# A nanobody against an AsnC-family regulator

Our target is an AsnC-family transcriptional regulator from Pseudomonadota, possibly just one domain of it. The site pairs a helical surface, including M51, F54, E55 and F63, with a strand running through R70, F71, R72, T73 and V75.

Here is the target: MTFIVMVELERERIDQLDAFRRIVRKEVQVQQCYYVTGEADFTLICTARNMADFEALTQRLFFENANVRRFRTSVVMDRAKVGLSVSTEEE

And here is our starting nanobody, numbered sequentially along its chain: QVQLQESGGGLVQAGGSLRLSCAASGSTDWINFMGWYRQAPGKQREFVAISNDDIPFYAGSVKGRFTISRDNAKNTVYLQMNSLEPEDTAVYYCNVWGGAKKYWGQGTQVTVSA

Modelled complex:
Amino acid sequence: MTFIVMVELERERIDQLDAFRRIVRKEVQVQQCYYVTGEADFTLICTARNMADFEALTQRLFFENANVRRFRTSVVMDRAKVGLSVSTEEE
Amino acid sequence: QVQLQESGGGLVQAGGSLRLSCAASGSTDWINFMGWYRQAPGKQREFVAISNDDIPFYAGSVKGRFTISRDNAKNTVYLQMNSLEPEDTAVYYCNVWGGAKKYWGQGTQVTVSA
């Protein structure tokens, strides 16, 4: 299963952003992490075997990081297109 | 803070039906998931069903027999349990989570007699 998670931090100093990035890099079930504009600070792409496995993942990320103010999850119903390439052609 | 009020448990014969409800009150804007877990005597608590913005997910053992639904205006989740079997006997716990917190109800007993 694939999950999109928007994460808001309590404190957003550079060292605290880097601390969050380090936690996420250690977690194999977090496939992608983006520092974003808007209401959330980070958007994560996570994978889990099932809902119970995803719940356990969020417990590790939350209980080990007191700087997470809130998060909101969307469950991916279909991976219609996945890619990150950007064209660099002139003209 | 969030308070949960569960209702609808009881004793039923095999093949019967029950409907559980759980109403959340207080500061509820953080709730992303509402659902149900159960724990039989001597067993670990197990996932039953959960709702994310009215999209349901079920444990394999209850799929096709149980239906979860949610009334977002009342912050209430329901579990319609049909074709009950003795193996469904457990304490059923309402669970809400999202943001940095999880909340559990007190539990309601469901007993299915042969």
């Amino acid at each position: 299963m694939t999950f999109i998670v928007m994460v808001e931090l309590e404190r957003e100093r550079i060292d605290q952003l880097d601390a969050f990035r380090r936690i996420v890099r250690k977690e194999v079930q977090v496939q992608q992490c983006y520092y974003v504009t808007g209401e959330a600070d980070f958007t994560l792409i996570c994978t889990a075997r099932n809902m119970a496995d995803f719940e356990a993942l969020t417990q590790r990320l939350f209980f080990e990081n007191a700087n997470v103010r809130r998060f909101r999850t969307s469950v991916v119903m279909d991976r219609a297109k996945v890619g990150l390439s950007v064209s660099t052609e002139e003209e | 803070q969030v308070q949960l009020q569960e209702s609808g448990g009881g004793l039923v014969q095999a093949g019967g039906s029950l409907r559980l409800s759980c109403a959340a009150s207080g500061s509820t804007d953080w709730i992303n998931f509402m659902g149900w877990y159960r724990q039989a005597p001597g067993k670990q608590r197990e996932f039953v069903a959960i709702s994310n913005d009215d999209i349901p997910f079920y444990a394999g053992s209850v799929k096709g027999r149980f239906t979860i639904s949610r009334d977002n205006a009342k912050n209430t989740v329901y579990l319609q349990m049909n074709s009950l079997e003795p193996e469904d006997t457990a304490v059923y716990y309402c669970n809400v989570w999202g943001g940095a917190k999880k909340y559990w109800g007190q539990g309601t007993q469901v007993t299915v007699s042969a």

Every structure here is computed, and every binding outcome is judged from those models, not measured. We compare each mutant with the parent sequence, meaning the best design so far.

## CDR2, the hydrophobic patch and the helix

We begin with I to L at position 55, in CDR2, and predicted binding weakens. The binder's I55 rests against target M77, but the mutant cannot be placed with confidence. Leucine is just as greasy, so the difference may be shape: isoleucine branches closer to the backbone.

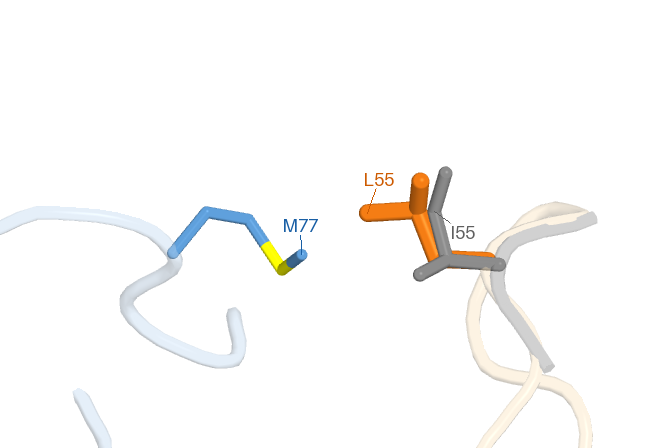
I to L at position 55 beside target M77, with the old side chain gray, the new one orange and target residues blue. Here and below, any dashes link polar atoms that lie close in one sampled model; the text follows the consensus of the predictions, so the two can differ.

Now take F to G at position 33, in CDR1, with K to E at position 102, in CDR3: modelled binding deteriorates, and no reliable pose emerges. In the parent sequence, F33 covers target M51, F54, T73 and V75, while K102 forms a salt bridge with target E55. Removing the ring and reversing the charge could each be costly.

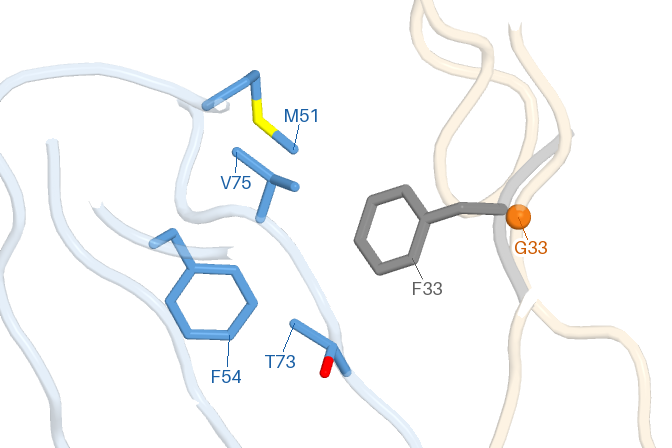
F to G at position 33, laid onto the earlier design's pose, with target M51, F54, T73 and V75.

With I to V at position 55, predicted affinity stays about the same. Valine still touches target M77, and the binder's F57 now reaches it too. Valine shares isoleucine's early branch, which fits the idea that shape matters here. We keep the starting sequence.

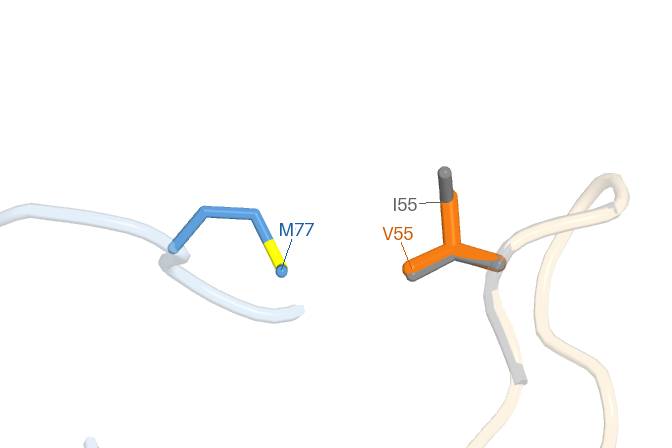
I to V at position 55, beside target M77.

## The margins of CDR1 and CDR3

The mutant with I to L at position 31, in CDR1, is expected to bind more tightly than the parent sequence. I31 only grazes target R72, whereas L31 hydrogen-bonds to it through its backbone. Elsewhere, the binder's W97 gains target T58, while its N52 and F57 lose packing on target V75 and M51, respectively. Since the new bond uses the backbone, a shift in the loop may be responsible. We carry L31 forward.

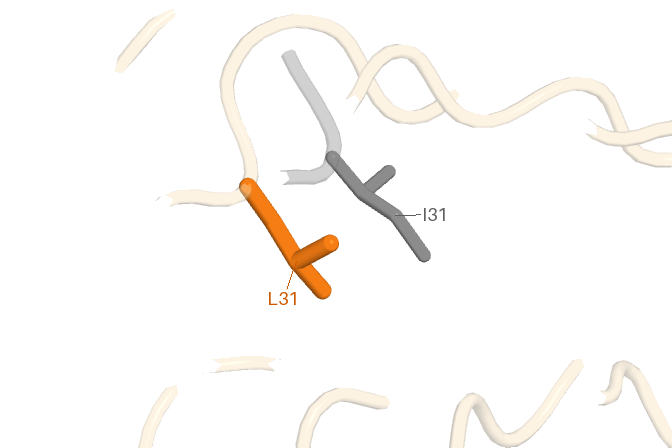
I to L at position 31, with no target residue near enough to draw.

Introduced into CDR3, K to M at position 101 leaves predicted affinity essentially conserved. Both side chains merely brush target F63, so this charge seems to contribute little. We keep lysine.

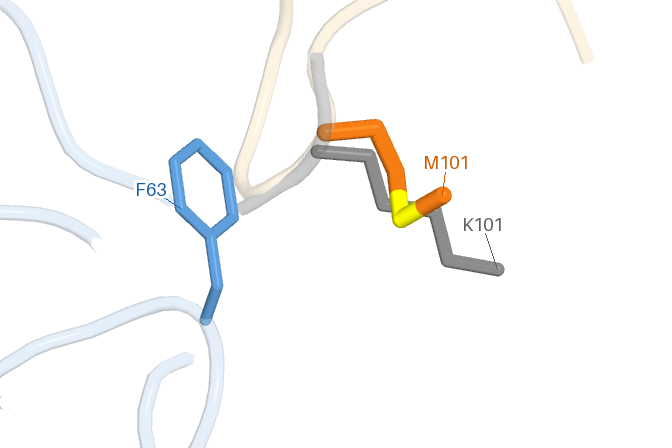
K to M at position 101, beside target F63.

Next door, for A to L at position 100, the prediction is weaker binding. The binder's alanine sits against target V68, and with leucine the model finds no convincing arrangement. Perhaps there is room for a methyl group and little more.

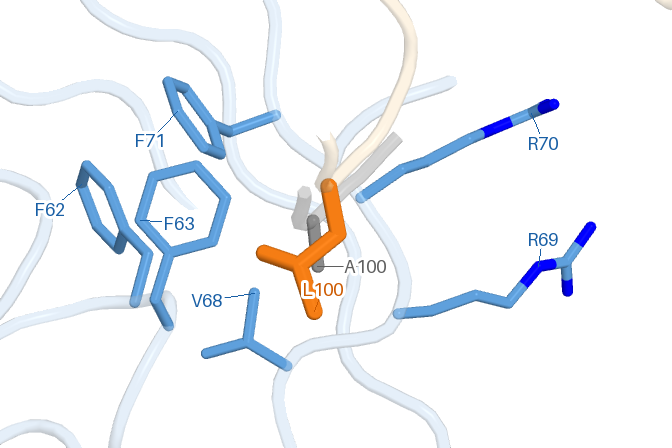
A to L at position 100, among target F62, F63, V68, R69, R70 and F71.

## Along the target's strand

N to P at position 32, in CDR1: computed binding falls off. The binder's N32 lies against target R72 and T73 and hydrogen-bonds to the T73 backbone. The mutant's pose is uncertain, but proline has no hydrogen-bond donor and restricts the backbone, and either could spoil that fit.

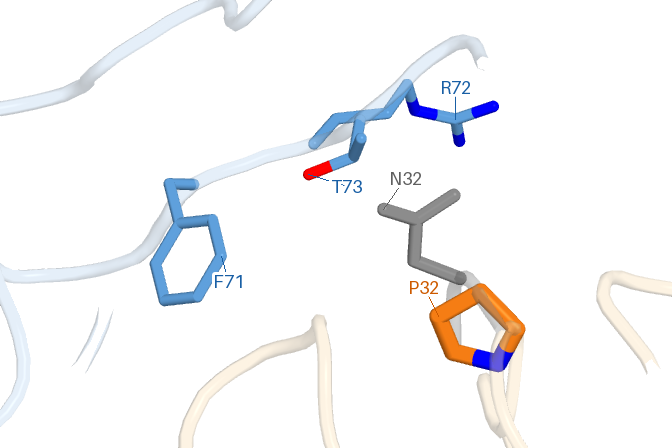
N to P at position 32, facing target F71, R72 and T73.

Predicted affinity for N to L at position 52, in CDR2, hardly moves. Asparagine hydrogen-bonds to the backbone of target T73 and V75; leucine instead packs against those residues and target F3. The binder's W97 gains target F63, but L31 loses its hydrogen bond and F33 loses target T73 and V75. It looks like an even trade, and we stay with asparagine.

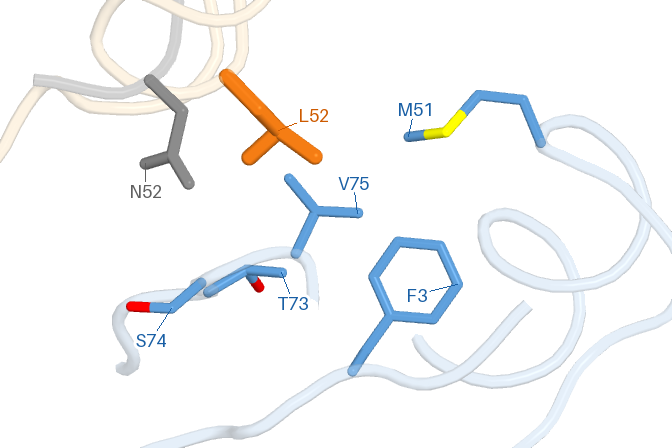
N to L at position 52, with target F3, M51, T73, S74 and V75.

A mutant combining N to D at position 32 with G to A at position 98, in CDR3, should bind more tightly, the models predict. D32 retains asparagine's contacts and adds another hydrogen bond to target T73. Position 98 makes no steady contact either way, though alanine might stiffen the loop.

The neighbours rearrange too. The binder's D29 gains a salt bridge to target R70 and a backbone hydrogen bond to target R72, and its W30 reaches target E39. Meanwhile, binder L31 and D53 lose their bonds to R72, and binder F47 leaves target M51. We cannot divide the credit, and both mutations go forward.

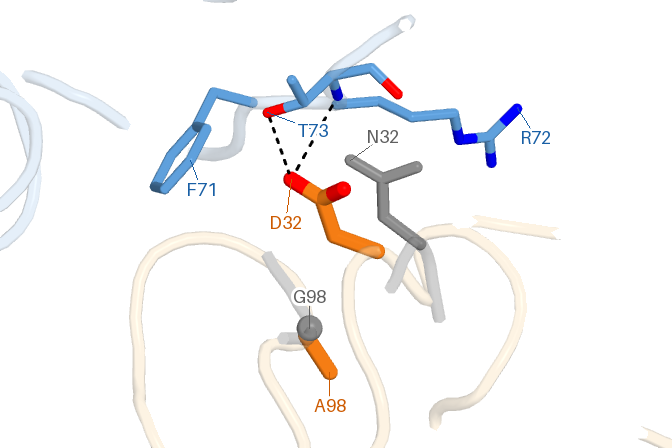
N to D at position 32 and G to A at position 98, with target F71, R72 and T73.

Put in D to N at position 32 with K to D at position 102, and modelled affinity is compromised. N32 gives up the extra hydrogen bond to target T73. D102 still touches target F63, but a salt bridge with target E55 gives way to neighbouring negative charges. Repulsion is plausible, although this pair does not isolate it.

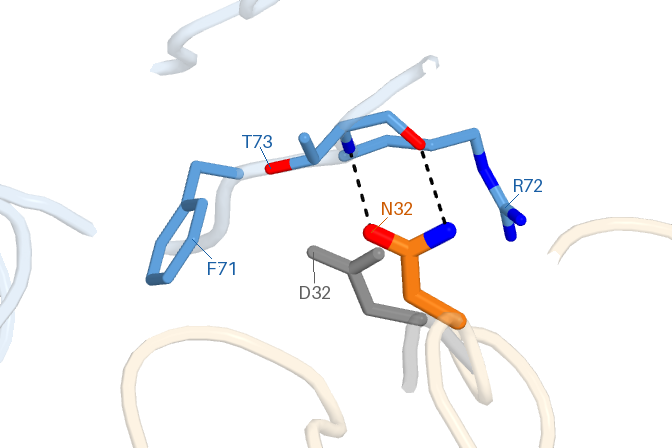
D to N at position 32, facing target F71, R72 and T73.

For L to I at position 31, the call is improved predicted binding. Both residues only skim target R72, and the binder loses F33's packing on target V75 and N52's hydrogen bond to that residue's backbone, so the contacts do not explain the gain. Leucine's own hydrogen bond had already gone with the mutations at 32 and 98, suggesting that its advantage depends on context. I31 rejoins the parent sequence.

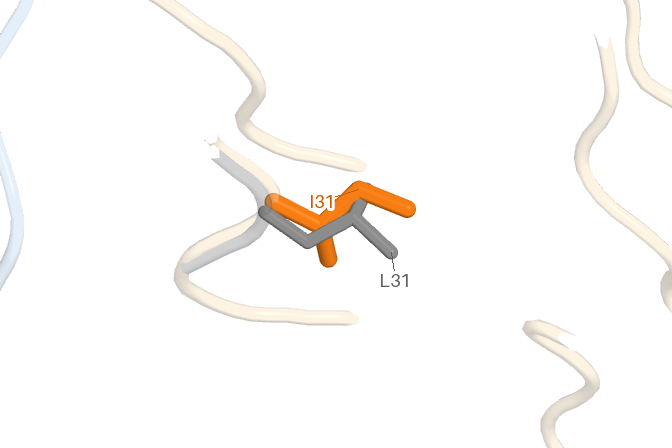
L to I at position 31, with no target residue within drawing range.

## The aromatic side chains and their neighbours

W to F at position 30, in CDR1, with K to R at position 102: predicted binding deteriorates sharply. The binder's W30 spans target R70, F71 and R72, while the smaller ring reaches only R70. R102 keeps the hydrogen bond to target Q59 and the contact with target F63, but misses the salt bridge to E55. Both mutations look conservative, yet each sheds an interaction.

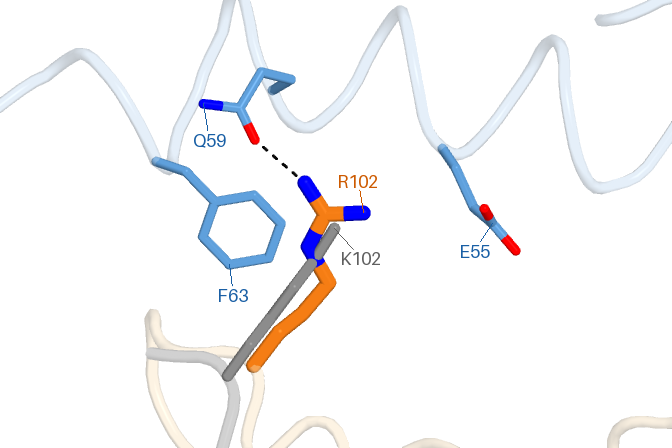
K to R at position 102, with target E55, Q59 and F63.

With D to E at position 32 and I to Q at position 55, computed affinity goes down a long way. The longer E32 keeps the hydrogen bond to the backbone of target T73 but loses the additional bond and the packing there. Nearby, binder W30 slips off target F71 and R72, and binder D29 loses its hydrogen bond to R72. Q55 still touches target M77, though a polar amide may suit methionine poorly. Either mutation could be responsible.

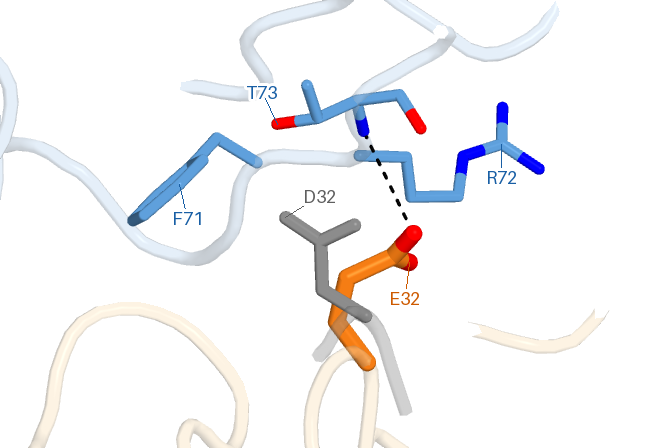
D to E at position 32, facing target F71, R72 and T73.

The mutant with F to L at position 57, in CDR2, is expected to bind far less tightly. The binder's ring bridges target M1, M51 and V75; leucine retains only M1. Other contacts shuffle, with binder F33 trading target F54 for V75 and binder K102 losing its hydrogen bond to target Q59. This patch apparently needs the ring's reach as well as its greasiness.

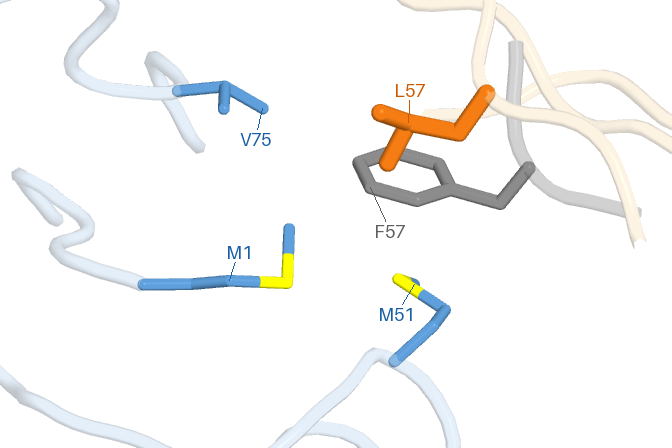
F to L at position 57, with target M1, M51 and V75.

Introduced into CDR3, W to A at position 97 severely compromises predicted affinity. Tryptophan lies across target M51, E55, T58, F63 and F71, linking the helical surface to the strand. Alanine scarcely reaches F63, and the binder's D29 also loses its hydrogen bond to target R72. We have probably hollowed out a central part of the interface.

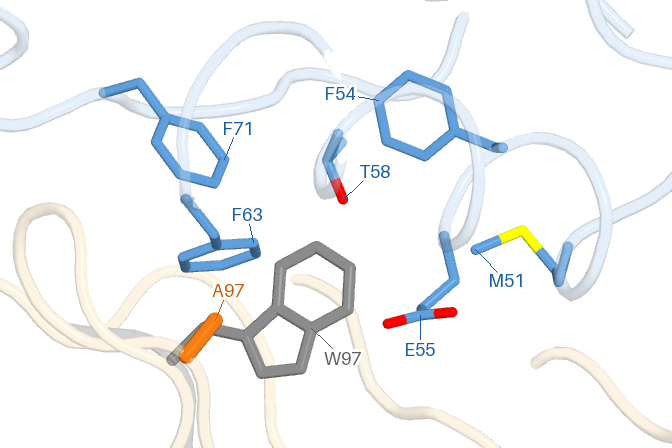
W to A at position 97, among target M51, F54, E55, T58, F63 and F71.

## The CDR3 tip and the CDR2 contacts

For A to R at position 100, predicted binding is weakened. Where the binder's alanine touches only target V68, arginine packs against target F62, F63, N65 and V68 and hydrogen-bonds to the backbone of F63, N65 and V68. Those gains do not explain the result. As with leucine, accommodating the bulk may cost more than it returns.

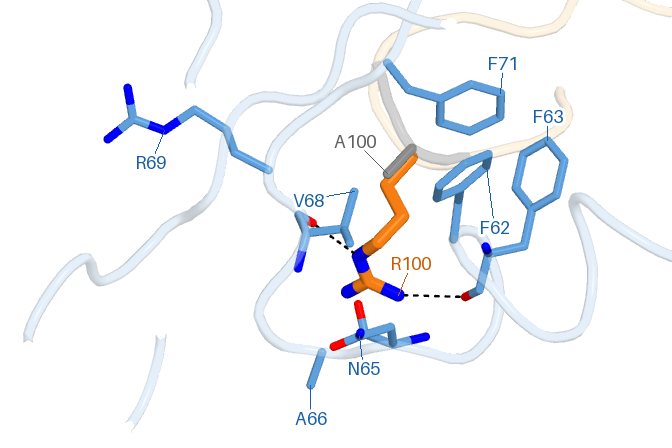
A to R at position 100, among target F62, F63, N65, A66, V68, R69 and F71.

I to V at position 50 with N to G at position 52, both in CDR2: modelled binding drops steeply, leaving no trustworthy pose. In the parent sequence, I50 packs against target M51, while N52 hydrogen-bonds to the backbone of target T73 and touches V75. Leucine at 52 offered packing in exchange for hydrogen bonds; glycine has no side chain to offer, and valine at 50 may compound the loss.

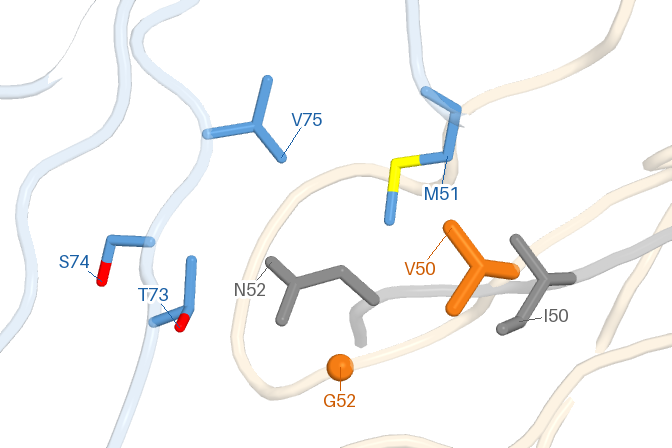
N to G at position 52 and I to V at position 50, with target M51, T73, S74 and V75.

Predicted affinity for A to M at position 100 goes down dramatically. The parent sequence has alanine against target V68, and the mutant has no dependable placement. Even a flexible hydrophobic chain fares poorly, which again suggests a limit on size.

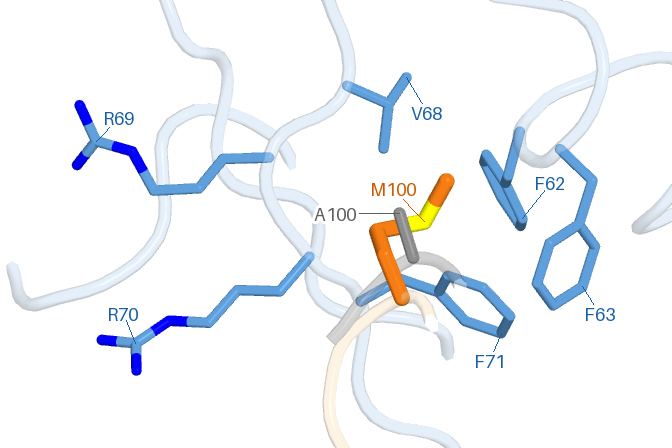
A to M at position 100, among target F62, F63, V68, R69, R70 and F71.

## What this target wants

Our best design differs from the start by N to D at position 32 and G to A at position 98. Its predicted binding is far better, and the modelled interface is moderately confident.

Here is its sequence: QVQLQESGGGLVQAGGSLRLSCAASGSTDWIDFMGWYRQAPGKQREFVAISNDDIPFYAGSVKGRFTISRDNAKNTVYLQMNSLEPEDTAVYYCNVWAGAKKYWGQGTQVTVSA

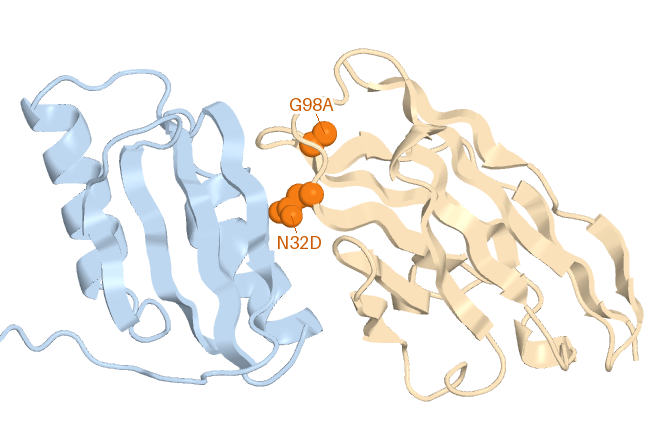
The final complex, with the target pale blue, the binder pale orange and side chains that differ from the start as orange spheres.

The predictions favor large aromatics on the binder: W97 between the target's helical surface and strand, and F57 over target M1, M51 and V75. Binder F33 and W30 appear to contribute too, though neither is tested alone. Beside them, the models keep hydrophobic I50 on target M51 and favor isoleucine or valine at 55, against target M77.

Along the target's strand, they favor a short hydrogen-bonding residue at binder position 32, best as aspartate alongside A98 and I31, while binder G99 pairs backbone to backbone with target F71. Binder position 52 accepts asparagine or leucine. Facing target E55, binder Y37 supplies a hydrogen bond and lysine appears preferable at 102, though every replacement there comes with another mutation.

What the predictions discourage in the binder is shrinking the aromatics, proline at 32, leucine at 55, probably an acid at 102, and bulk at 100, even when that bulk adds contacts.